Target, a DUF6614 family protein from Verrucomicrobium: MTHFHVWFSFKEDIPEQQGLGAVAAFLSKLCKESRAVDFHLARNNGQPPRSKLLPYHAEICFADGEALGSAMKLQAQEGIHAGLHGQMLEVIAQFHVEVFSGIAMHEANTSEAATD

Starting nanobody binder, numbered sequentially rather than by an antibody scheme: QVQLVESGGGSVQAGGSLRLSCVASGDIFNVYNLGWFRQAPGKEREGVAALNTVVGGTYYADSVKGRFTVSLDNAKNTVYLQMNSLKPEDTALYYCAASRSIFSFIRNAEDVDYWGQGTQVTVSA

Folding the sequences together gives this model.
């Protein structure tokens, strides 16, 4: 799995429901077209109190890095400011992106995470 | 705001090479799509090469494939265009370009959010 993490904010005067609606519409399209496996949206709770991350978070899961790259090439054919991708960009002020590769876990290694 | 500053332009004989540089500054943490456009006299501005830093993917116009290479130095916030086997037809004003998008590639001028001022490349026969 390749995990695409985006922290983001909405432009001034964009209601939360409108902004999240535009984001969810684009991400749902990626999943319906089998370009992404799944996505999750979250609101930053502001915890710990000194967090400098943006107020919203999206995690988009792709099968692998090639799947991510292919999805981006398909979006490029449509255009950056076109369709649901363009509508999402119209509501968003800032992004921050990190990309993670999933780590294969053997069942025996879960005991290493038993410390609380 | 993002500022893009090009350098490395100049005059060269056909068959020669040049390397263009573009230094990005300002709010660059939101800039993941970088590229190069060019405009010859009397022609429209056309896309030459693009790079998306999230996946490292590249795009090239057919007219420059195999001759031009786009690359990035993250430590210097600098995108490069290596131009080899130059032809008189490559004579143009070359622009650095950037887009806010993280999930696409720059292909057309409509995709661009930030432009540099340009650097001249002149290729003599």
């Amino acid at each position: 799995m390749t995990h695409f993490h985006v922290w983001f904010s909405f432009k001034e005067d964009i209601p939360e429901q409108q902004g999240l609606g535009a984001v969810a519409a684009f991400l749902s399209k990626l999943c319906k077209e089998s370009r992404a496996v799944d996505f999750h949206l979250a609101r930053n709770n502001g915890q710990p109190p000194r967090s400098k991350l943006l107020p919203y978070h999206a995690e988009i899961c792709f099968a692998d890095g090639e799947a991510l790259g292919s999805a981006m090439k398909l979006q490029a054919q449509e255009g950056i400011h076109a369709g649901l991708h363009g509508q999402m960009l119209e509501v968003i002020a800032q992004f921050h992106v990190e990309v993670f590769s999933g780590i294969a876990m053997h069942e025996a290694n879960t005991s290493e995470a038993a410390t609380d | 705001q993002v500022q893009l500053v090009e350098s490395g332009g100049g005059s060269v004989q056909a068959g020669g090479s040049l390397r263009l540089s573009c230094v990005a500054s300002g709010d660059i943490f939101n800039v993941y799509n970088l590229g190069w456009f060019r405009q010859a006299p009397g022609k429209e501005r056309e896309g030459v090469a693009a790079l998306n830093t999230v996946v490292g993917g590249t795009y090239y116009a057919d007219s420059v494939k195999g001759r031009f290479t786009v690359s990035l130095d993250n430590a210097k916030n600098t995108v490069y265009l290596q131009m080899n086997s130059l032809k008189p037809e490559d004579t143009a004003l070359y622009y650095c370009a950037a887009s806010r998008s993280i999930f696409s590639f720059i292909r057309n001028a409509e995709d661009v959010d930030y432009w540099g001022q340009g650097t001249q490349v002149t290729v003599s026969a």

All structures here are computed models, and all binding outcomes are predictions drawn from them, not measurements.

## Round 1

What does Y32M/F103D do to binding?

It greatly weakens predicted binding, so the starting design stays. There, binder Tyr32 in CDR1 hydrogen-bonds to the backbone of target Val97, while binder Phe103 in CDR3 sits among target Phe26, Leu30, Phe62 and Met72. The variant cannot be placed reliably. A charge in that oily pocket is probably costly, though either replacement could contribute.

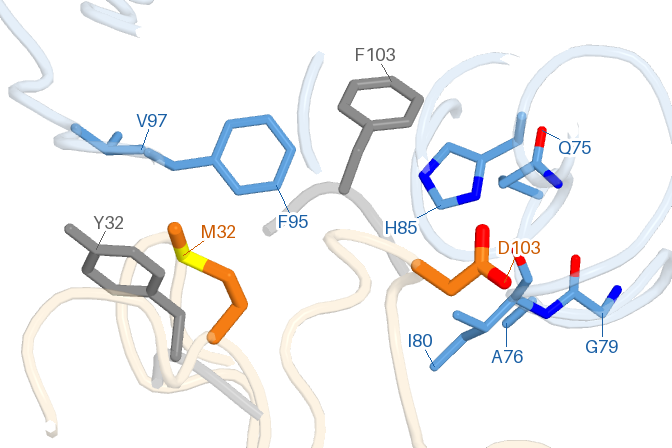
F103D and Y32M overlaid on the earlier pose, with old side chains gray, new ones orange and target residues, including Gln75, His85 and Val97, blue. These views use one predicted model apiece and draw its polar contacts as dashes; a bond that most other predictions lack is treated as absent in the text.

## Round 2

True or false: S104L makes the nanobody a weaker binder of the target.

True: it is predicted to be far weaker and is dropped. Binder Ser104 hydrogen-bonds to the backbone of target Ala76 and touches Ile80. Leucine lacks the hydroxyl and may be too bulky, but the variant has no dependable model to confirm this.

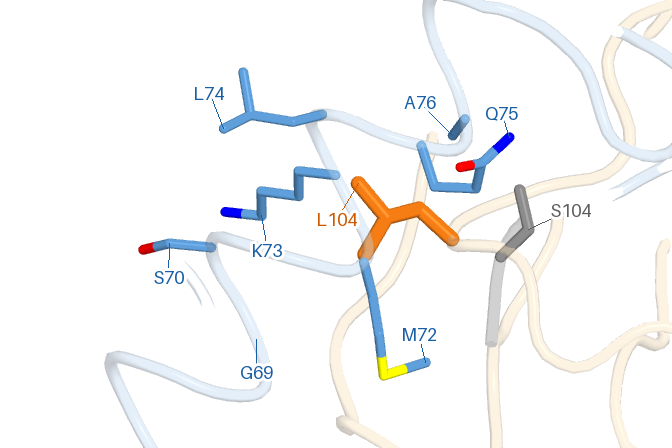
S104L overlaid on the earlier pose, near target Met72, Gln75 and Ala76.

## Round 3

Does S99R/I106D improve binding, or is it a liability?

It is a predicted liability and is discarded. Binder Ser99 and Ile106 only graze target Ile80, and the variant's placement is uncertain, so contacts do not explain the loss. The new charges might disturb the shape of CDR3.

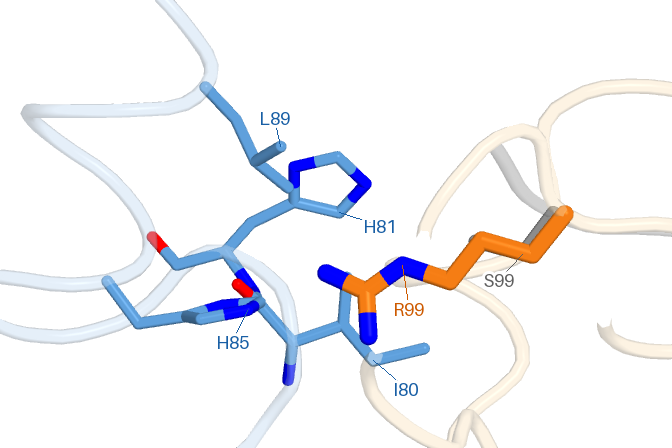
S99R overlaid on the earlier pose, with target Ile80, His81 and His85.

## Round 4

What does I102F do to binding?

It greatly strengthens predicted binding, giving a new best design so far. Binder Ile102 contacts target Phe4, Val6, Phe95 and Val97, all on strands. Phenylalanine keeps these and also reaches target Met88, Leu89 and Ile92. The larger ring appears to fill a hydrophobic pocket that isoleucine leaves partly empty.

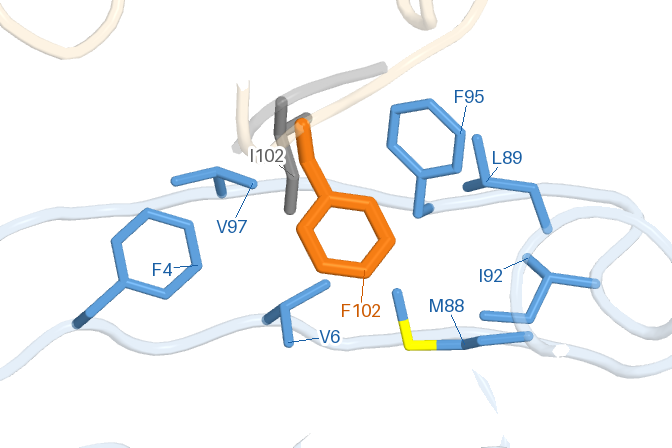
I102F among target Phe4, Val6, Met88, Leu89, Ile92, Phe95 and Val97.

## Round 5

True or false: V54I/N108R makes the nanobody a weaker binder.

False: it is predicted to be stronger, and both replacements carry forward. In CDR2, binder Ile54 keeps valine's contacts with target Phe4 and Val97 and adds Met72. Binder Asn108 has no lasting partner, whereas the longer Arg108 hydrogen-bonds to the target backbone at Ala76, Gln77 and Glu78. Arginine suits the exposed carbonyls typical of a helix end, but either replacement could supply the gain.

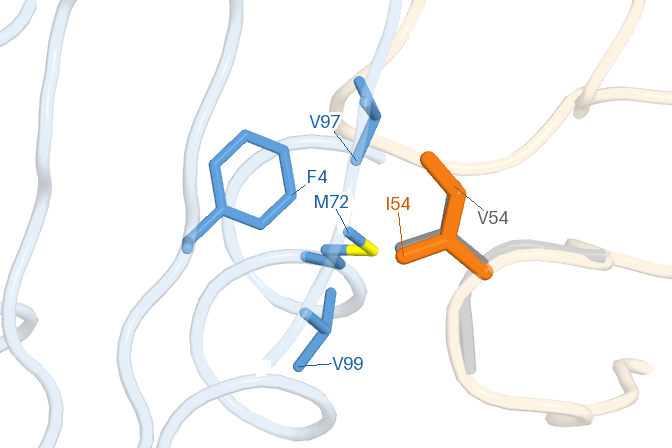
V54I with target Phe4, Met72, Val97 and Val99.

## Round 6

Does G57L/S104G improve binding, or is it a liability?

Neither: the prediction is neutral, and the pair is not kept. Binder Leu57 reaches target Lys73, where glycine has no stable contact. Binder Gly104 gives up serine's contact with target Gln75 and its hydrogen bond to Ala76. The effects may cancel, or both may be small.

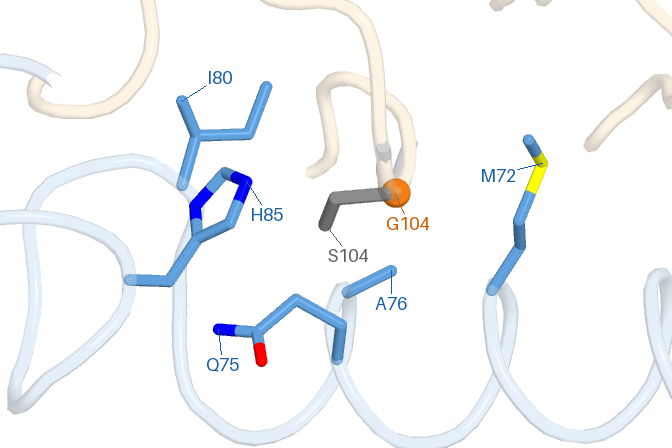
S104G with target Met72, Gln75 and Ala76.

## Round 7

What does F102L/R108D do to binding?

It weakens predicted binding and is set aside. Binder Leu102 retains target Val6, Met88 and Phe95 but loses Phe4, Leu89, Ile92 and Val97. Binder Asp108 loses arginine's hydrogen bonds to the target backbone, which a carboxylate cannot donate. Both losses plausibly matter.

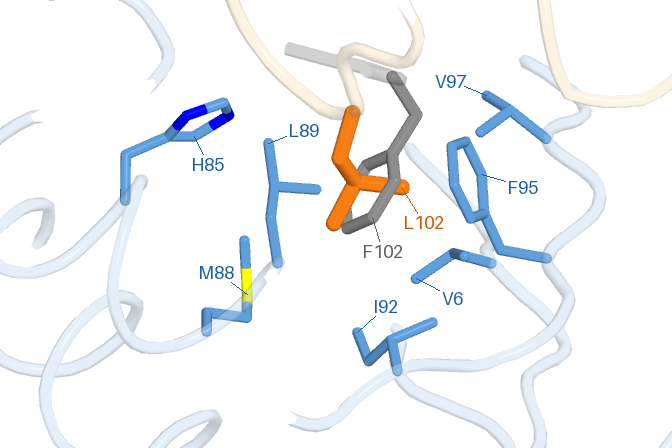
F102L with target Val6, Met88, Leu89 and Phe95.

## Round 8

True or false: G57L alone makes the nanobody a weaker binder.

False: its predicted binding hardly shifts, and the binder keeps Gly57. Leucine adds contacts with Gly69 and Lys73 on a target helix, while binder Phe29 loses touch with target His96. Extra contact at one position need not bring a net gain.

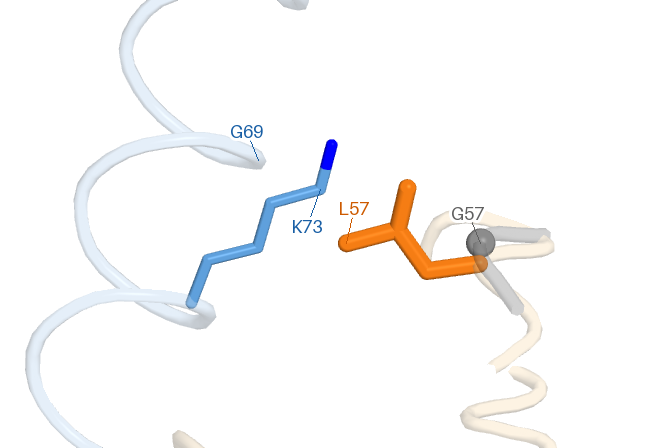
G57L beside target Gly69 and Lys73.

## Round 9

Does F105L improve binding, or is it a liability?

Neither: it is computed to be neutral and is not adopted. Binder Phe105 rests against target Met72 and Lys73, while leucine keeps only Lys73. Target Met72 also trades binder Ile54 for Asn52 as a neighbor. The aromatic ring at 105 seems dispensable.

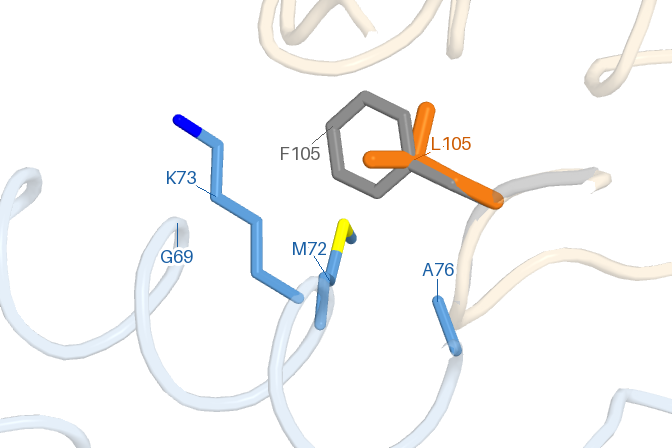
F105L with target Gly69, Met72, Lys73 and Ala76.

## Round 10

What does S104G/F105L do to binding?

Nothing notable: predicted binding holds steady, and the best design so far stands. Binder Gly104 and Leu105 only brush the target, giving up the hydrogen bond to Ala76 and close contact with Met72, Lys73 and Gln75. New contacts, from binder Asn52 to target Met72 and binder Phe103 to target His85, may compensate.

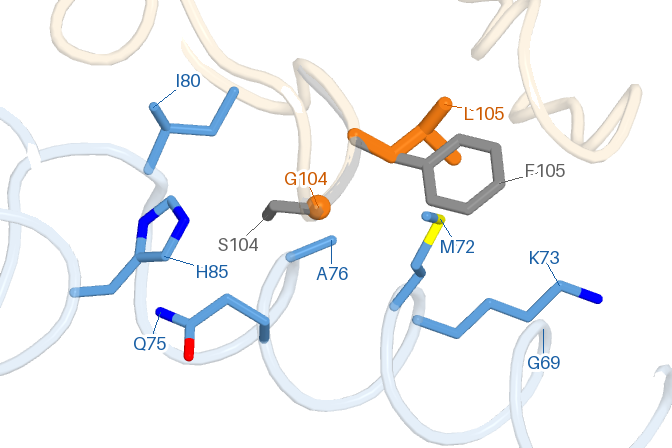
F105L and S104G with target Met72, Lys73, Gln75 and Ala76.

## Round 11

True or false: S99A/S104G makes the nanobody a weaker binder.

False: modeled binding is about the same, and both serines stay. Like serine, binder Ala99 merely skims target Ile80. Binder Gly104 again loses the hydrogen bond to target Ala76 without evident cost, suggesting that leucine's problem in round 2 is bulk.

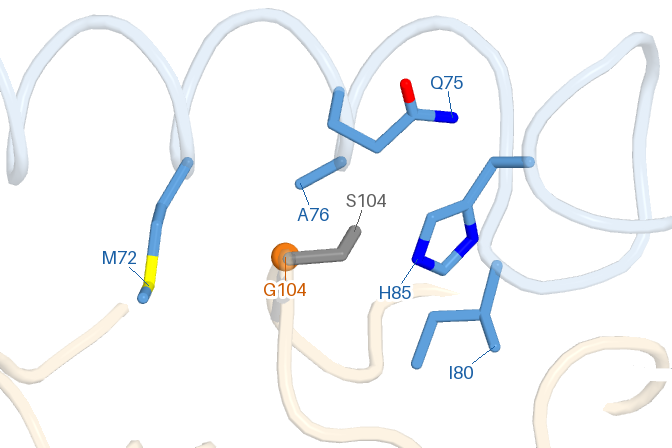
S104G with target Gln75, Ala76, Ile80 and His85.

## Round 12

Does F29H improve binding, or is it a liability?

Neither: it is neutral in the prediction and is left behind. Binder Phe29 leans on target His96, whereas the more polar histidine finds no regular partner. That contact apparently contributes little.

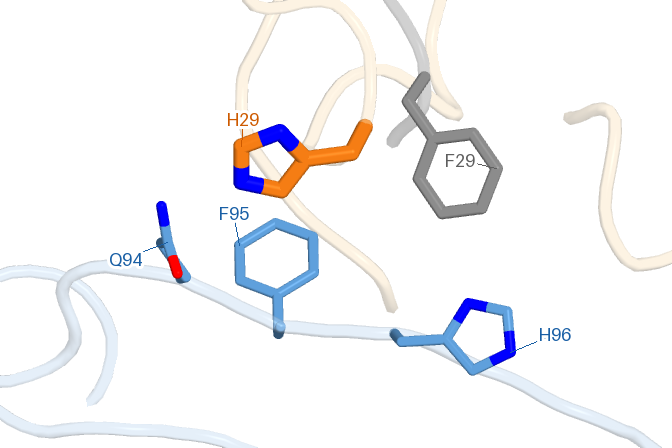
F29H with target Gln94, Phe95 and His96.

## Round 13

What does F29H/Y32W do to binding?

It weakens predicted binding and is rejected. Binder His29 again loses target His96. Binder Trp32 still touches target Phe95 but lacks tyrosine's contact with Val97 and the hydrogen bond to its backbone. Since F29H alone is neutral, Y32W is the likelier cause: tryptophan is larger and has no hydroxyl.

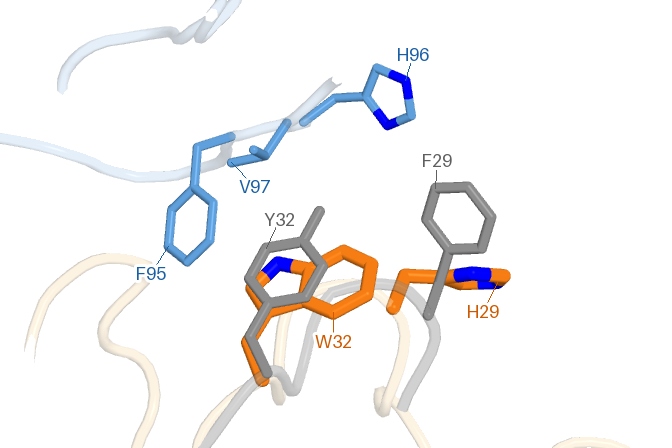
Y32W and F29H with target Phe95, His96 and Val97.

## Round 14

True or false: R100V/F102I makes the nanobody a weaker binder.

True: predicted binding falls sharply, and neither replacement is kept. Binder Val100 loses arginine's hydrogen bond to the backbone of target Ala93, and binder Ile102 loses the ring's contacts with target Met88, Ile92 and Val97. Undoing round 4 probably explains part of the drop, leaving valine's share unknown.

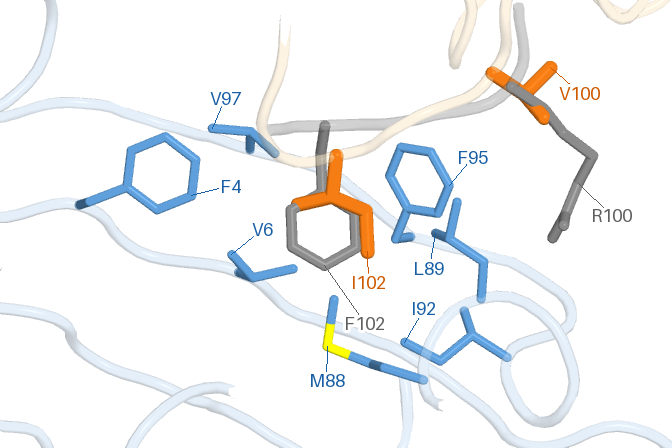
F102I and R100V with target Phe4, Met88, Ile92, Phe95 and Val97.

## Round 15

Does R100Y/S101V improve binding, or is it a liability?

It is a large predicted liability and is dropped. Binder Val101 touches target Ile80 as serine does, but binder Tyr100 loses the hydrogen bond to target Ala93. Binder Phe102 also loses target Leu89 and Ile92. Arg100 may help seat the loop in the pocket, although it is never replaced alone.

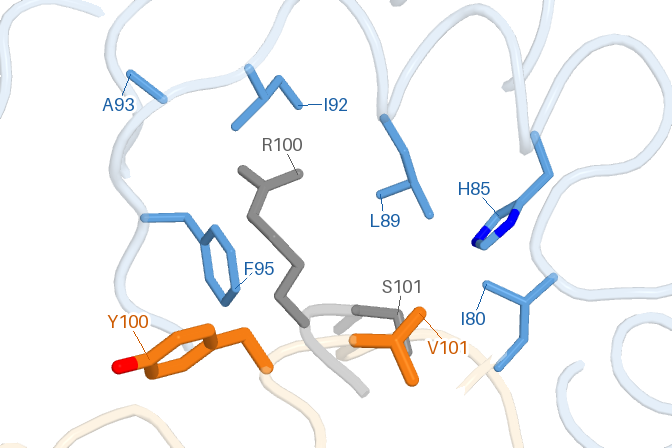
R100Y and S101V with target Ile80, Leu89, Ile92 and Ala93.

## Round 16

What does G57L/F105L do to binding?

It strengthens predicted binding, and the pair joins the best design so far. Unlike glycine, binder Leu57 lies against target Gly69, Met72 and Lys73, while binder Leu105 only skims the Met72 and Lys73 surface that phenylalanine covers. Each replacement is neutral alone, in rounds 8 and 9, so the gain needs both. Perhaps removing the ring lets Leu57 settle against target Met72.

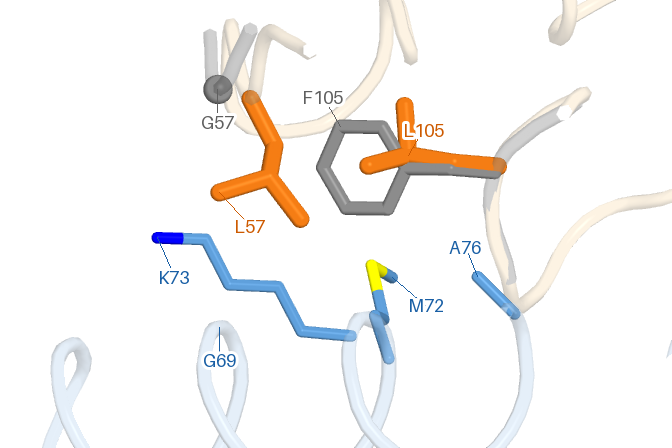
F105L and G57L with target Gly69, Met72, Lys73 and Ala76.

## Round 17

True or false: S104G now makes the nanobody a weaker binder.

False: predicted binding scarcely moves, and the binder retains Ser104. Glycine again forfeits close contact with target Gln75 and the hydrogen bond to Ala76. Tested alone, it supports the inference that small size matters more here than the hydroxyl.

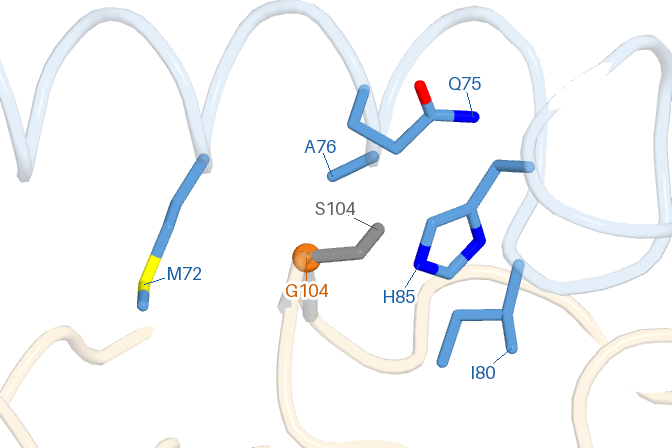
S104G with target Met72, Gln75, Ala76 and Ile80.

## Round 18

Does N52A improve binding, or is it a liability?

It is a severe predicted liability and is discarded. Binder Asn52 touches target Met72, and the alanine variant yields no trustworthy placement. That contact comes and goes in neutral rounds, so it hardly explains the loss. Asparagine may instead support the shape of the binding loops.

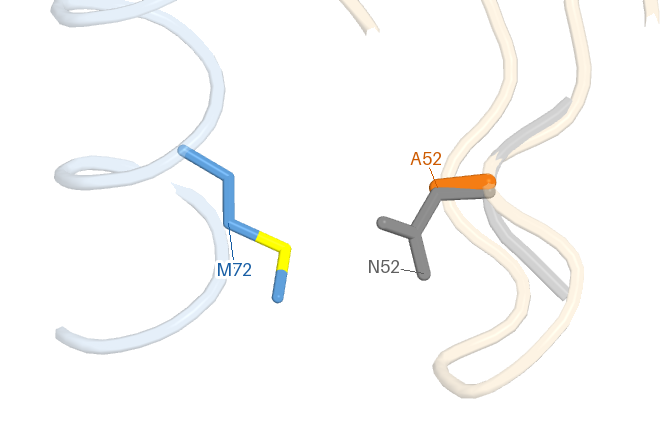
N52A overlaid on the earlier pose, beside target Met72.

## What the predictions favor

The best design overall carries V54I/G57L/I102F/F105L/N108R and is predicted to bind far better than the start, with a confidently modeled interface.

Its sequence is: QVQLVESGGGSVQAGGSLRLSCVASGDIFNVYNLGWFRQAPGKEREGVAALNTIVGLTYYADSVKGRFTVSLDNAKNTVYLQMNSLKPEDTALYYCAASRSFFSLIRRAEDVDYWGQGTQVTVSA

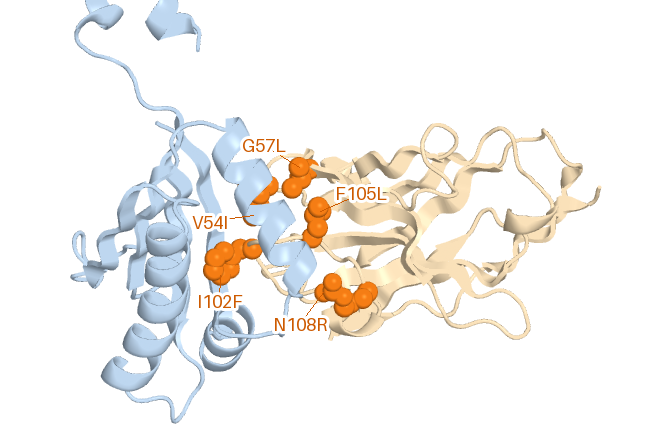
The final complex, with the target pale blue, the binder pale orange and side chains that differ from the start as orange spheres.

The predictions favor an aromatic core in CDR3. Binder Phe102 fills the pocket lined by target Phe4, Val6, Met88, Leu89, Phe95 and Val97, and binder Phe103 lies among target Phe26, Leu30 and Phe62. Around this core, they favor side chains that hydrogen-bond to the target's backbone: binder Tyr32 to Val97, Arg100 to Ala93, and Arg108 to Ala76 and Gln77. Of these binder positions, only 102 is tested alone.

In CDR2, the favored binder keeps Asn52 and places aliphatic side chains at 54 and 57, with Leu57 helping when paired with Leu105. Position 104 is best kept small, as serine or glycine, while position 29 tolerates histidine.

The predictions argue against smaller aliphatic residues at binder position 102, bulk at 104, alanine at 52 and probably tryptophan at 32. With less certainty, since these replacements come in pairs, they also disfavor losing Arg100, placing arginine at 99, or introducing aspartate at 103, 106 or 108.